User: The target is a putative RNase H-like HicB family nuclease: MREYLVIFERAADGGWGAYAPDLPGLGVVGDTREEADTLIREGIALHIAGLHEDGLPIPEPVTTAERIAIAA

The starting design is a 75-residue minibinder: GYRVWSSKDYVFIWDLNTKNLYVVDKNGIILYEGLNEADVQRILARYGAREVTAPVKDTSKENLRAVAKRVLDAQ

Predicted starting complex, target first:
């Protein structure tokens, strides 16, 4: 079982986008954070299954993220 | 141009100029960037998708959802 970091971004139009840095070329767009969450989960599963079916290597999840507190 | 396919729950819109594939359902849009035709056909086969005739004006979120709604409502 692999776990991929997912990045969620609020779009300028008020919607939400999501992608996984370790799975390039895949992204999703939804109207809400919850929709984007659902879509990226579906997108990752579809993407990984396609790589598997094609006999291609599954990228390892190597990206992490951290929030760093700074004095502003 | 564009080519469009439909399955039970998804509409697939391929922008032939950008090679982006939009997979659209009631929740939103999954985007695959830069697919060649072989990649597109593999995804379509996974969903049992059939090609349909549907006009696509552009790839704005609103238009892609409108296309998908018209296609899914017709089946």

What is the site like?

Model: It spans a target strand, Leu26 to Gly30, nearby loops, and a helical surface where Leu39, Leu46 and His47 lie among the acidic Glu35, Glu42, Glu53 and Asp54. All structures and binding outcomes here are computed predictions, not measurements.

User: The starting design is our incumbent, the best so far. How does binding shift, if at all, with D39Q?

Model: Asp39 is in the binder's first helix, with unknown contacts because the starting design cannot be placed reliably on the target. Predicted binding doesn't shift appreciably. Placement remains uncertain with Gln39, and the incumbent stays.

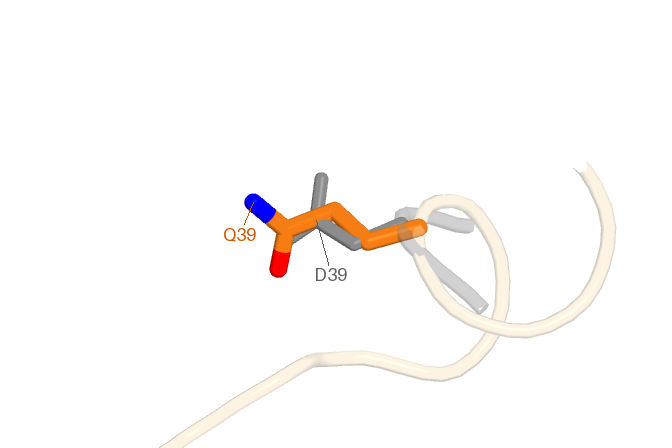
D39Q has its old side chain in gray and its new one in orange, with no target residue, otherwise blue, close enough to draw. Only one of the repeated predictions is pictured each time, with dashes for its possible hydrogen bonds; the discussion ignores those that don't recur across predictions.

User: Does I29E/I30L gain or lose affinity?

Model: Both isoleucines are in the binder's fourth strand, without known partners. The variant loses predicted affinity. It has no dependable binding mode either, so neither mutation can be singled out.

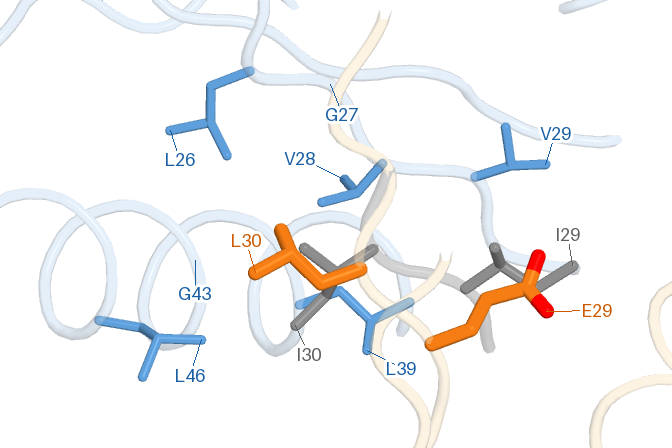
I29E/I30L is shown with target Leu26 to Val29, Leu39, Gly43 and Leu46.

User: Should I expect Y47F to leave binding intact, or change it?

Model: Tyr47, in the binder's first helix, has no assignable contacts. Expect binding to stay about the same. Phe47 is modelled against target Leu46, a reasonable hydrophobic pairing, but the mutation is not kept.

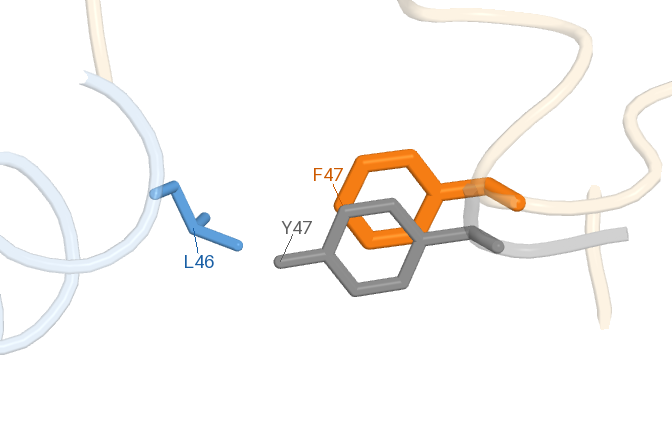
Y47F is shown with target Leu46.

User: Is Y10R/E33P bad news for binding?

Model: Binder Tyr10 is in a loop and Glu33 in the fourth strand, both with unresolved contacts. Yes, the prediction is bad news. Placement stays uncertain. Proline lacks a backbone NH and may disturb the strand, but this round cannot separate the mutations.

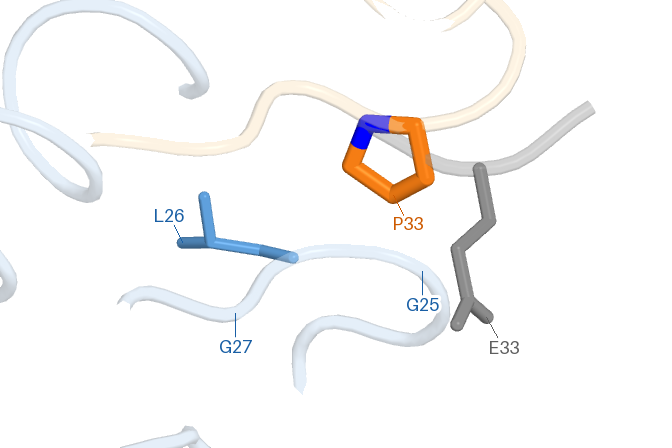
E33P is shown with target Gly25, Leu26 and Gly27.

User: Assume R46K is introduced. Is binding predicted to drop?

Model: Arg46 is in the binder's first helix, its partners unclear. Yes, binding is predicted to drop. Lysine keeps the charge, and without a trustworthy complex the loss is unexplained.

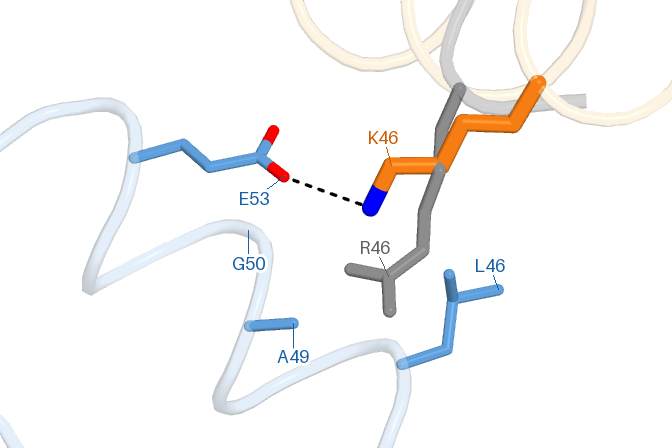
R46K is shown with target Leu46, Ala49, Gly50 and Glu53.

User: In which direction does D25P/Y32F push binding?

Model: Binder Asp25 and Tyr32, in the third and fourth strands, have no defined contacts. Predicted binding goes sharply upward, making this the incumbent. The binder now settles in place, with Phe32 against target Leu26, Leu46 and His47, and Pro25 grazing target Leu39. Shedding a hydroxyl and a charge probably suits this largely hydrophobic patch, though the mutations share the credit.

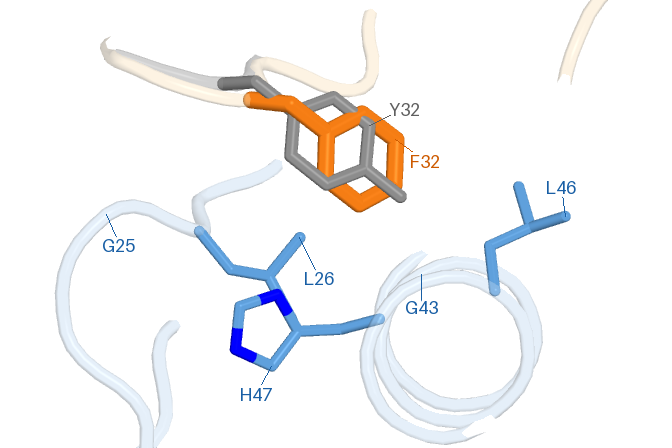
Y32F is shown with target Gly25, Leu26, Gly43, Leu46 and His47.

User: How does binding shift with N27T?

Model: Asn27, in a binder loop, brushes target Glu35 and Leu39. Predicted binding hardly shifts. Thr27 hydrogen-bonds to Glu35, perhaps merely replacing a bond to water, and the incumbent stays.

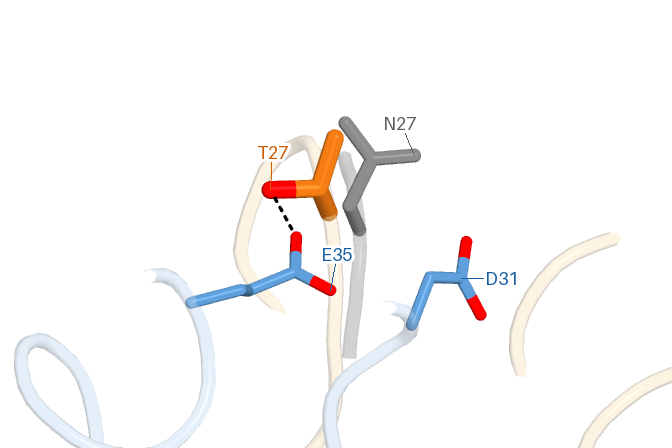
N27T is shown with target Asp31 and Glu35.

User: Does Y10R alone gain or lose affinity against the incumbent?

Model: The binder's loop residue Tyr10 only skims target Glu42. The variant gains a great deal of predicted affinity and becomes the incumbent. Arg10 forms a salt bridge with Glu42, and binder Asn27 now rests on target Glu35. Charge pairing is the likely reason, which suggests that the earlier Y10R/E33P loss reflects the proline or the different background.

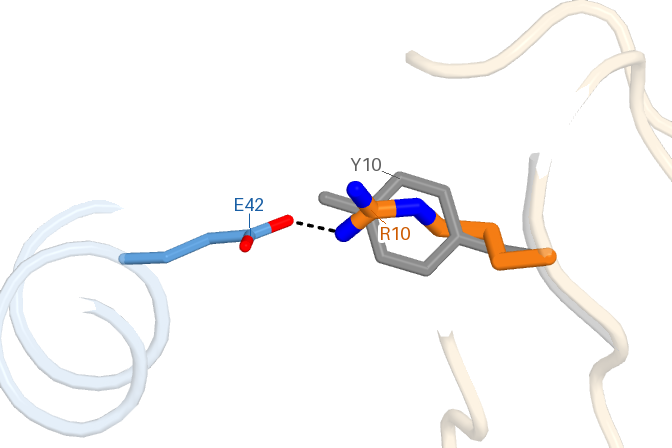
Y10R is shown with target Glu42.

User: Should I expect D39Y to leave binding intact?

Model: In the binder's first helix, Asp39 now sits near the like charge of target Asp54. Expect a change for the worse. Tyr39 hydrogen-bonds to the backbone and side chain of target His47 and lies against Gly50. These contacts don't explain the loss, though the ring may be awkward to accommodate.

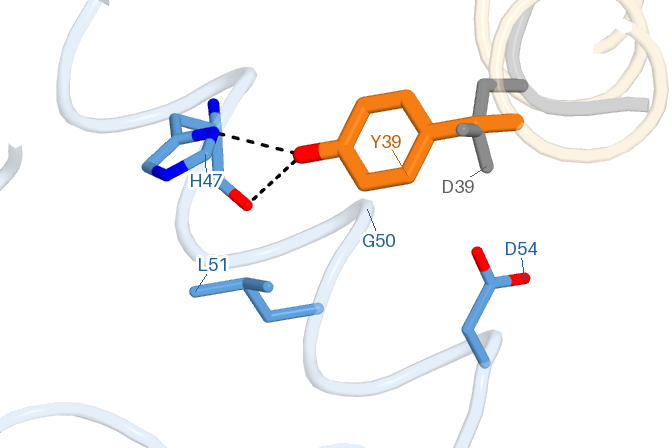
D39Y is shown with target His47, Gly50, Leu51 and Asp54.

User: Is I30K/F32Y bad news?

Model: On the binder's fourth strand, Ile30 meets target Val28, Leu39 and Glu42, while Phe32 meets target Leu26, Gly43, Leu46 and His47. Yes, the prediction is very bad news. The binder can no longer be placed reliably. Burying a charge and a hydroxyl in this patch is probably costly, though their separate effects are unknown.

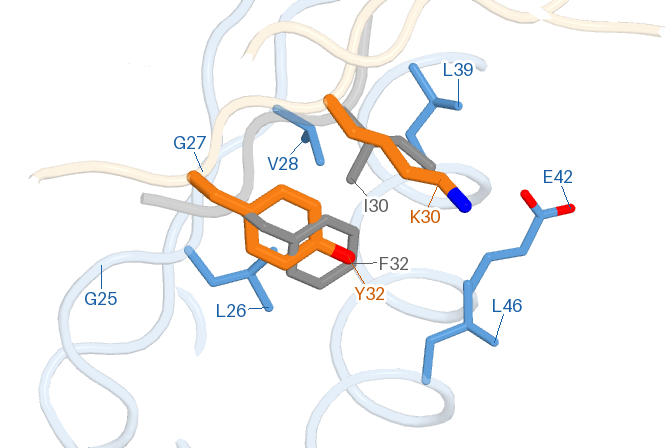
I30K/F32Y is shown with target Gly25 to Val28, Leu39, Glu42 and Leu46.

User: With Y47N, is binding predicted to drop?

Model: From the binder's first helix, Tyr47 hydrogen-bonds to target Glu42 and leans on Leu46. Yes, it is predicted to drop steeply. Asn47 loses that bond and scarcely reaches Leu46. Binder Ile29 and Phe32 also lose their packing against target Val29 and Gly43, respectively, although binder Arg42 gains some against target Asp54. Asparagine seems too short and polar to cover the leucine.

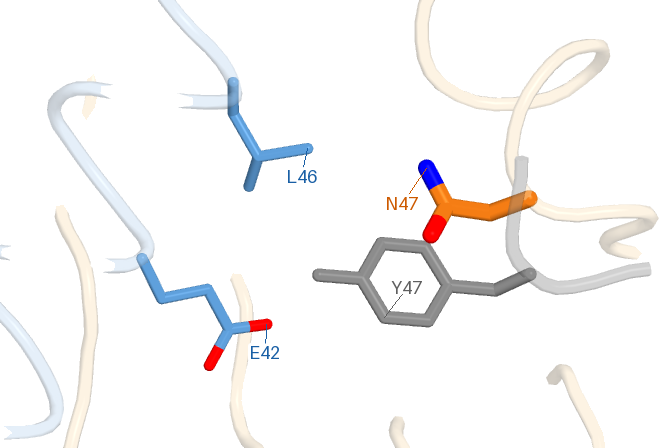
Y47N is shown with target Glu42 and Leu46.

User: In which direction does D39Q push binding on the present incumbent?

Model: Binder Asp39 still lies near target Asp54. Predicted binding moves upward, and the variant becomes the incumbent. Gln39 hydrogen-bonds to Asp54, plausibly turning repulsion into attraction. Tyrosine also removes the charge yet fares worse, so shape appears to matter too. The same mutation is neutral in the first round, perhaps because it needs a binder that is already seated.

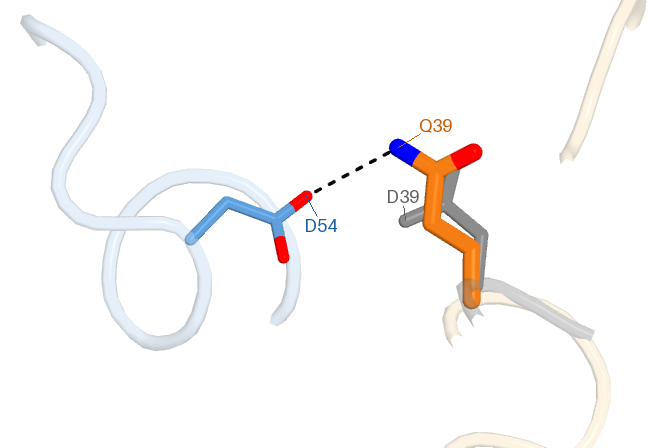
D39Q is shown with target Asp54.

User: How does binding shift with N27T now?

Model: The binder's loop residue Asn27 rests against target Glu35. Again, predicted binding doesn't really shift. Thr27 trades that packing for a hydrogen bond to Glu35, apparently an even exchange, and is not kept.

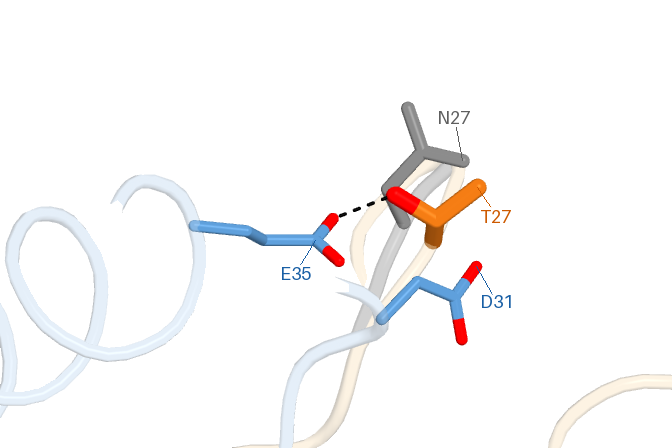
N27T is shown beside target Asp31 and Glu35.

User: Does E33S gain or lose affinity?

Model: Glu33, on the binder's fourth strand, touches target Gly25 and shares a backbone hydrogen bond with it. The variant loses predicted affinity. Ser33 keeps both interactions, so the contacts offer no explanation.

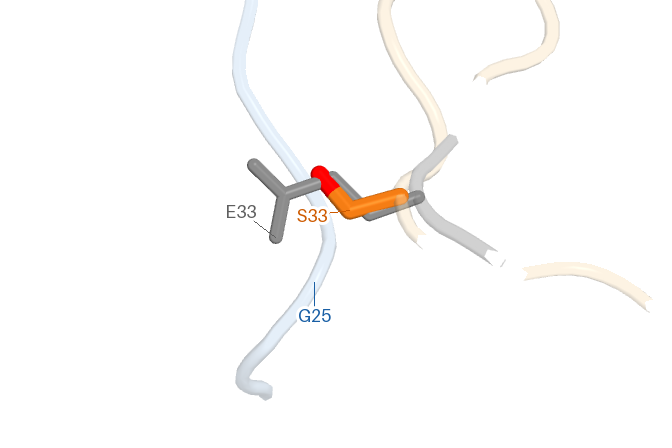
E33S is shown with target Gly25.

User: Should I expect I30F to preserve binding or change it?

Model: Binder Ile30 fits against target Val28, Leu39 and Glu42. Expect a change much for the worse. Phe30 keeps those partners and adds target Gly43, but binder Phe32 loses its contact with Gly43, and binder Arg65 loses its salt bridge to target Asp31. The larger ring probably crowds the patch and displaces other parts of the interface.

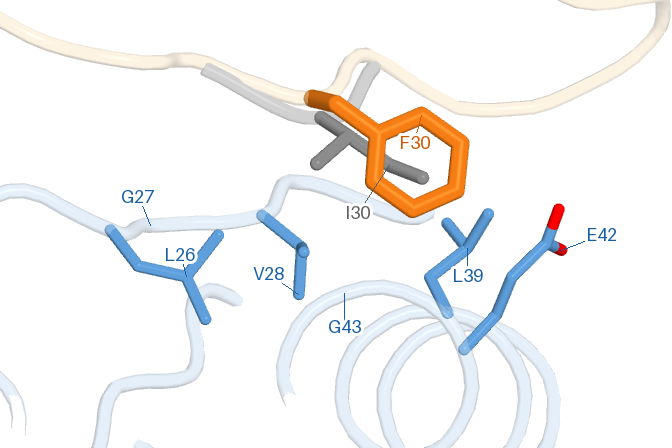
I30F is shown with target Leu26 to Val28, Leu39, Glu42 and Gly43.

User: Is V23I/P25A bad news for binding?

Model: In the binder's third strand, Val23 has no consistent target contact, and Pro25 grazes target Leu39. No, the prediction is good news, and both mutations join the incumbent. Ile23 just reaches target Leu46, while Ala25 still grazes Leu39. Binder Asn27 gains a backbone hydrogen bond with target Asp31, and binder Ile30 now meets target Gly43. The pair may help the neighboring loop and strand settle, but neither mutation is tested alone.

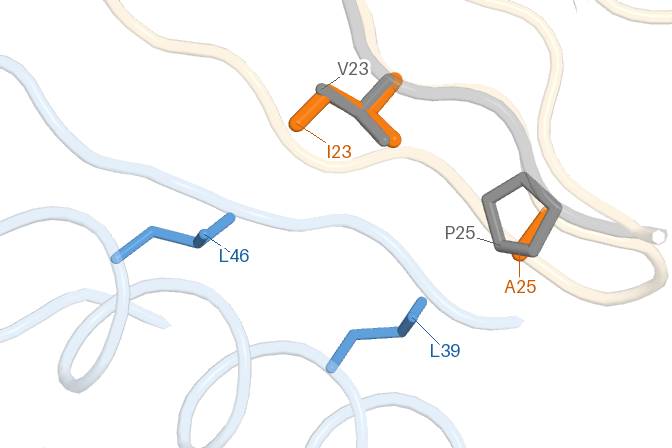
V23I/P25A is shown with target Leu39 and Leu46.

User: Assume N27S/F32L is introduced. Is binding predicted to drop?

Model: Binder Asn27 pairs backbones with target Asp31 and touches both it and Glu35, while binder Phe32 covers target Leu26, Gly43, Leu46 and His47. No, binding is predicted to stay about level, so the incumbent stays. Ser27 keeps the backbone bond and the Glu35 contact, and Leu32 keeps Leu26 and Leu46. These may be the interactions that matter most at the two positions.

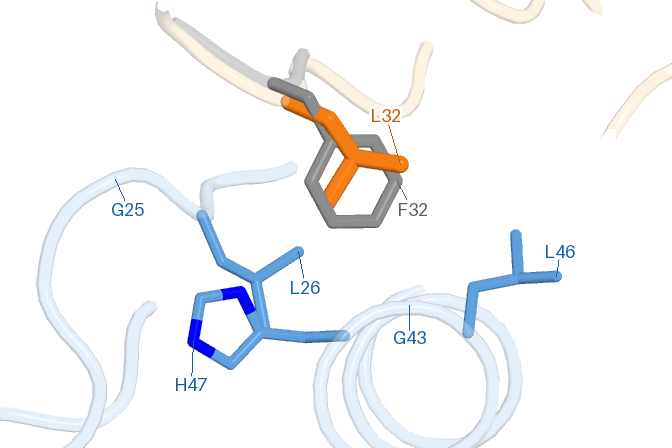
F32L is shown with target Gly25, Leu26, Gly43, Leu46 and His47.

User: In which direction does R42Y/Y47R push binding?

Model: In the binder's first helix, Arg42 forms salt bridges with target Glu53 and Asp54, while Tyr47 bonds to target Glu42 and covers Leu46. Predicted binding goes downward. Tyr42 lies against target Ala49, Gly50 and Glu53 without those bridges, and binder Gln39 loses its bond to Asp54. Arg47 forms a salt bridge with Glu42 and still contacts Leu46. The losses around the acidic pair may outweigh the new bridge, although the mutations are not separated.

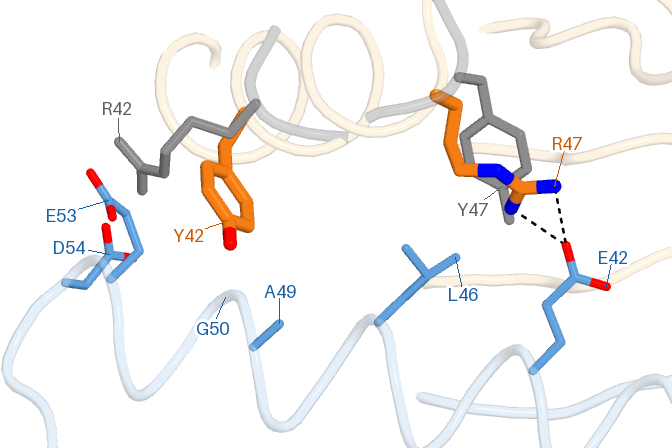
R42Y/Y47R is shown with target Glu42, Leu46, Ala49, Gly50, Glu53 and Asp54.

User: Which design is best overall?

Model: The incumbent carrying Y10R/V23I/D25A/Y32F/D39Q relative to the start. It is predicted to bind far better than the starting design, with a confidently modelled interface.

Its sequence is: GYRVWSSKDRVFIWDLNTKNLYIVAKNGIILFEGLNEAQVQRILARYGAREVTAPVKDTSKENLRAVAKRVLDAQ

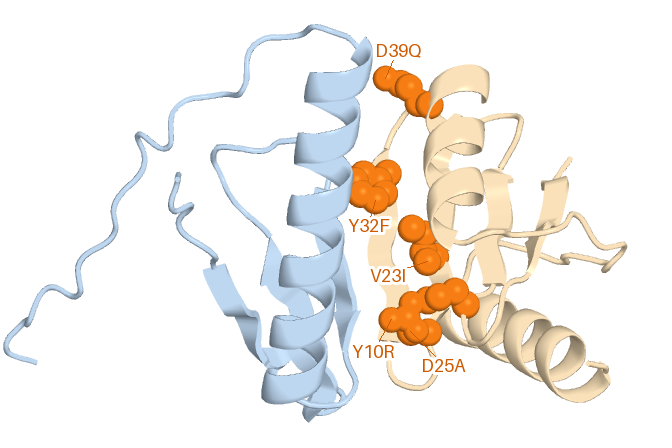
The whole complex shows the target in pale blue and the binder in pale orange, with side chains that differ from the start as orange spheres.

User: What does this target want from a binder?

Model: The predictions favor a strand that pairs with the target's own, through backbone bonds from binder Ile29, Leu31 and Glu33 to target Val29, Gly27 and Gly25. That strand should present hydrophobic side chains of suitable size. Binder position 30 favors isoleucine against target Val28 and Leu39. Position 32 favors phenylalanine against target Leu26 and Leu46, with leucine tolerated alongside N27S. Binder Tyr47 adds a large side chain that covers Leu46 and bonds to target Glu42.

Around this core, the predictions favor positive charges and hydrogen-bond donors facing the target's acids. Binder Arg10 pairs with target Glu42, Arg42 with Glu53 and Asp54, Arg46 with Glu53, Lys61 with Asp13, Arg65 with Asp31, and Gln39 with Asp54. Binder Ile23 and Ala25 are favored together, while position 27 tolerates other small polar residues.

In the binder, the predictions argue against phenylalanine at 30, lysine at 30 combined with tyrosine at 32, asparagine at 47, aspartate or tyrosine at 39, serine at 33, and R42Y/Y47R. Extra contacts alone do not ensure better predicted binding, so judge each mutation by what it does to the whole interface.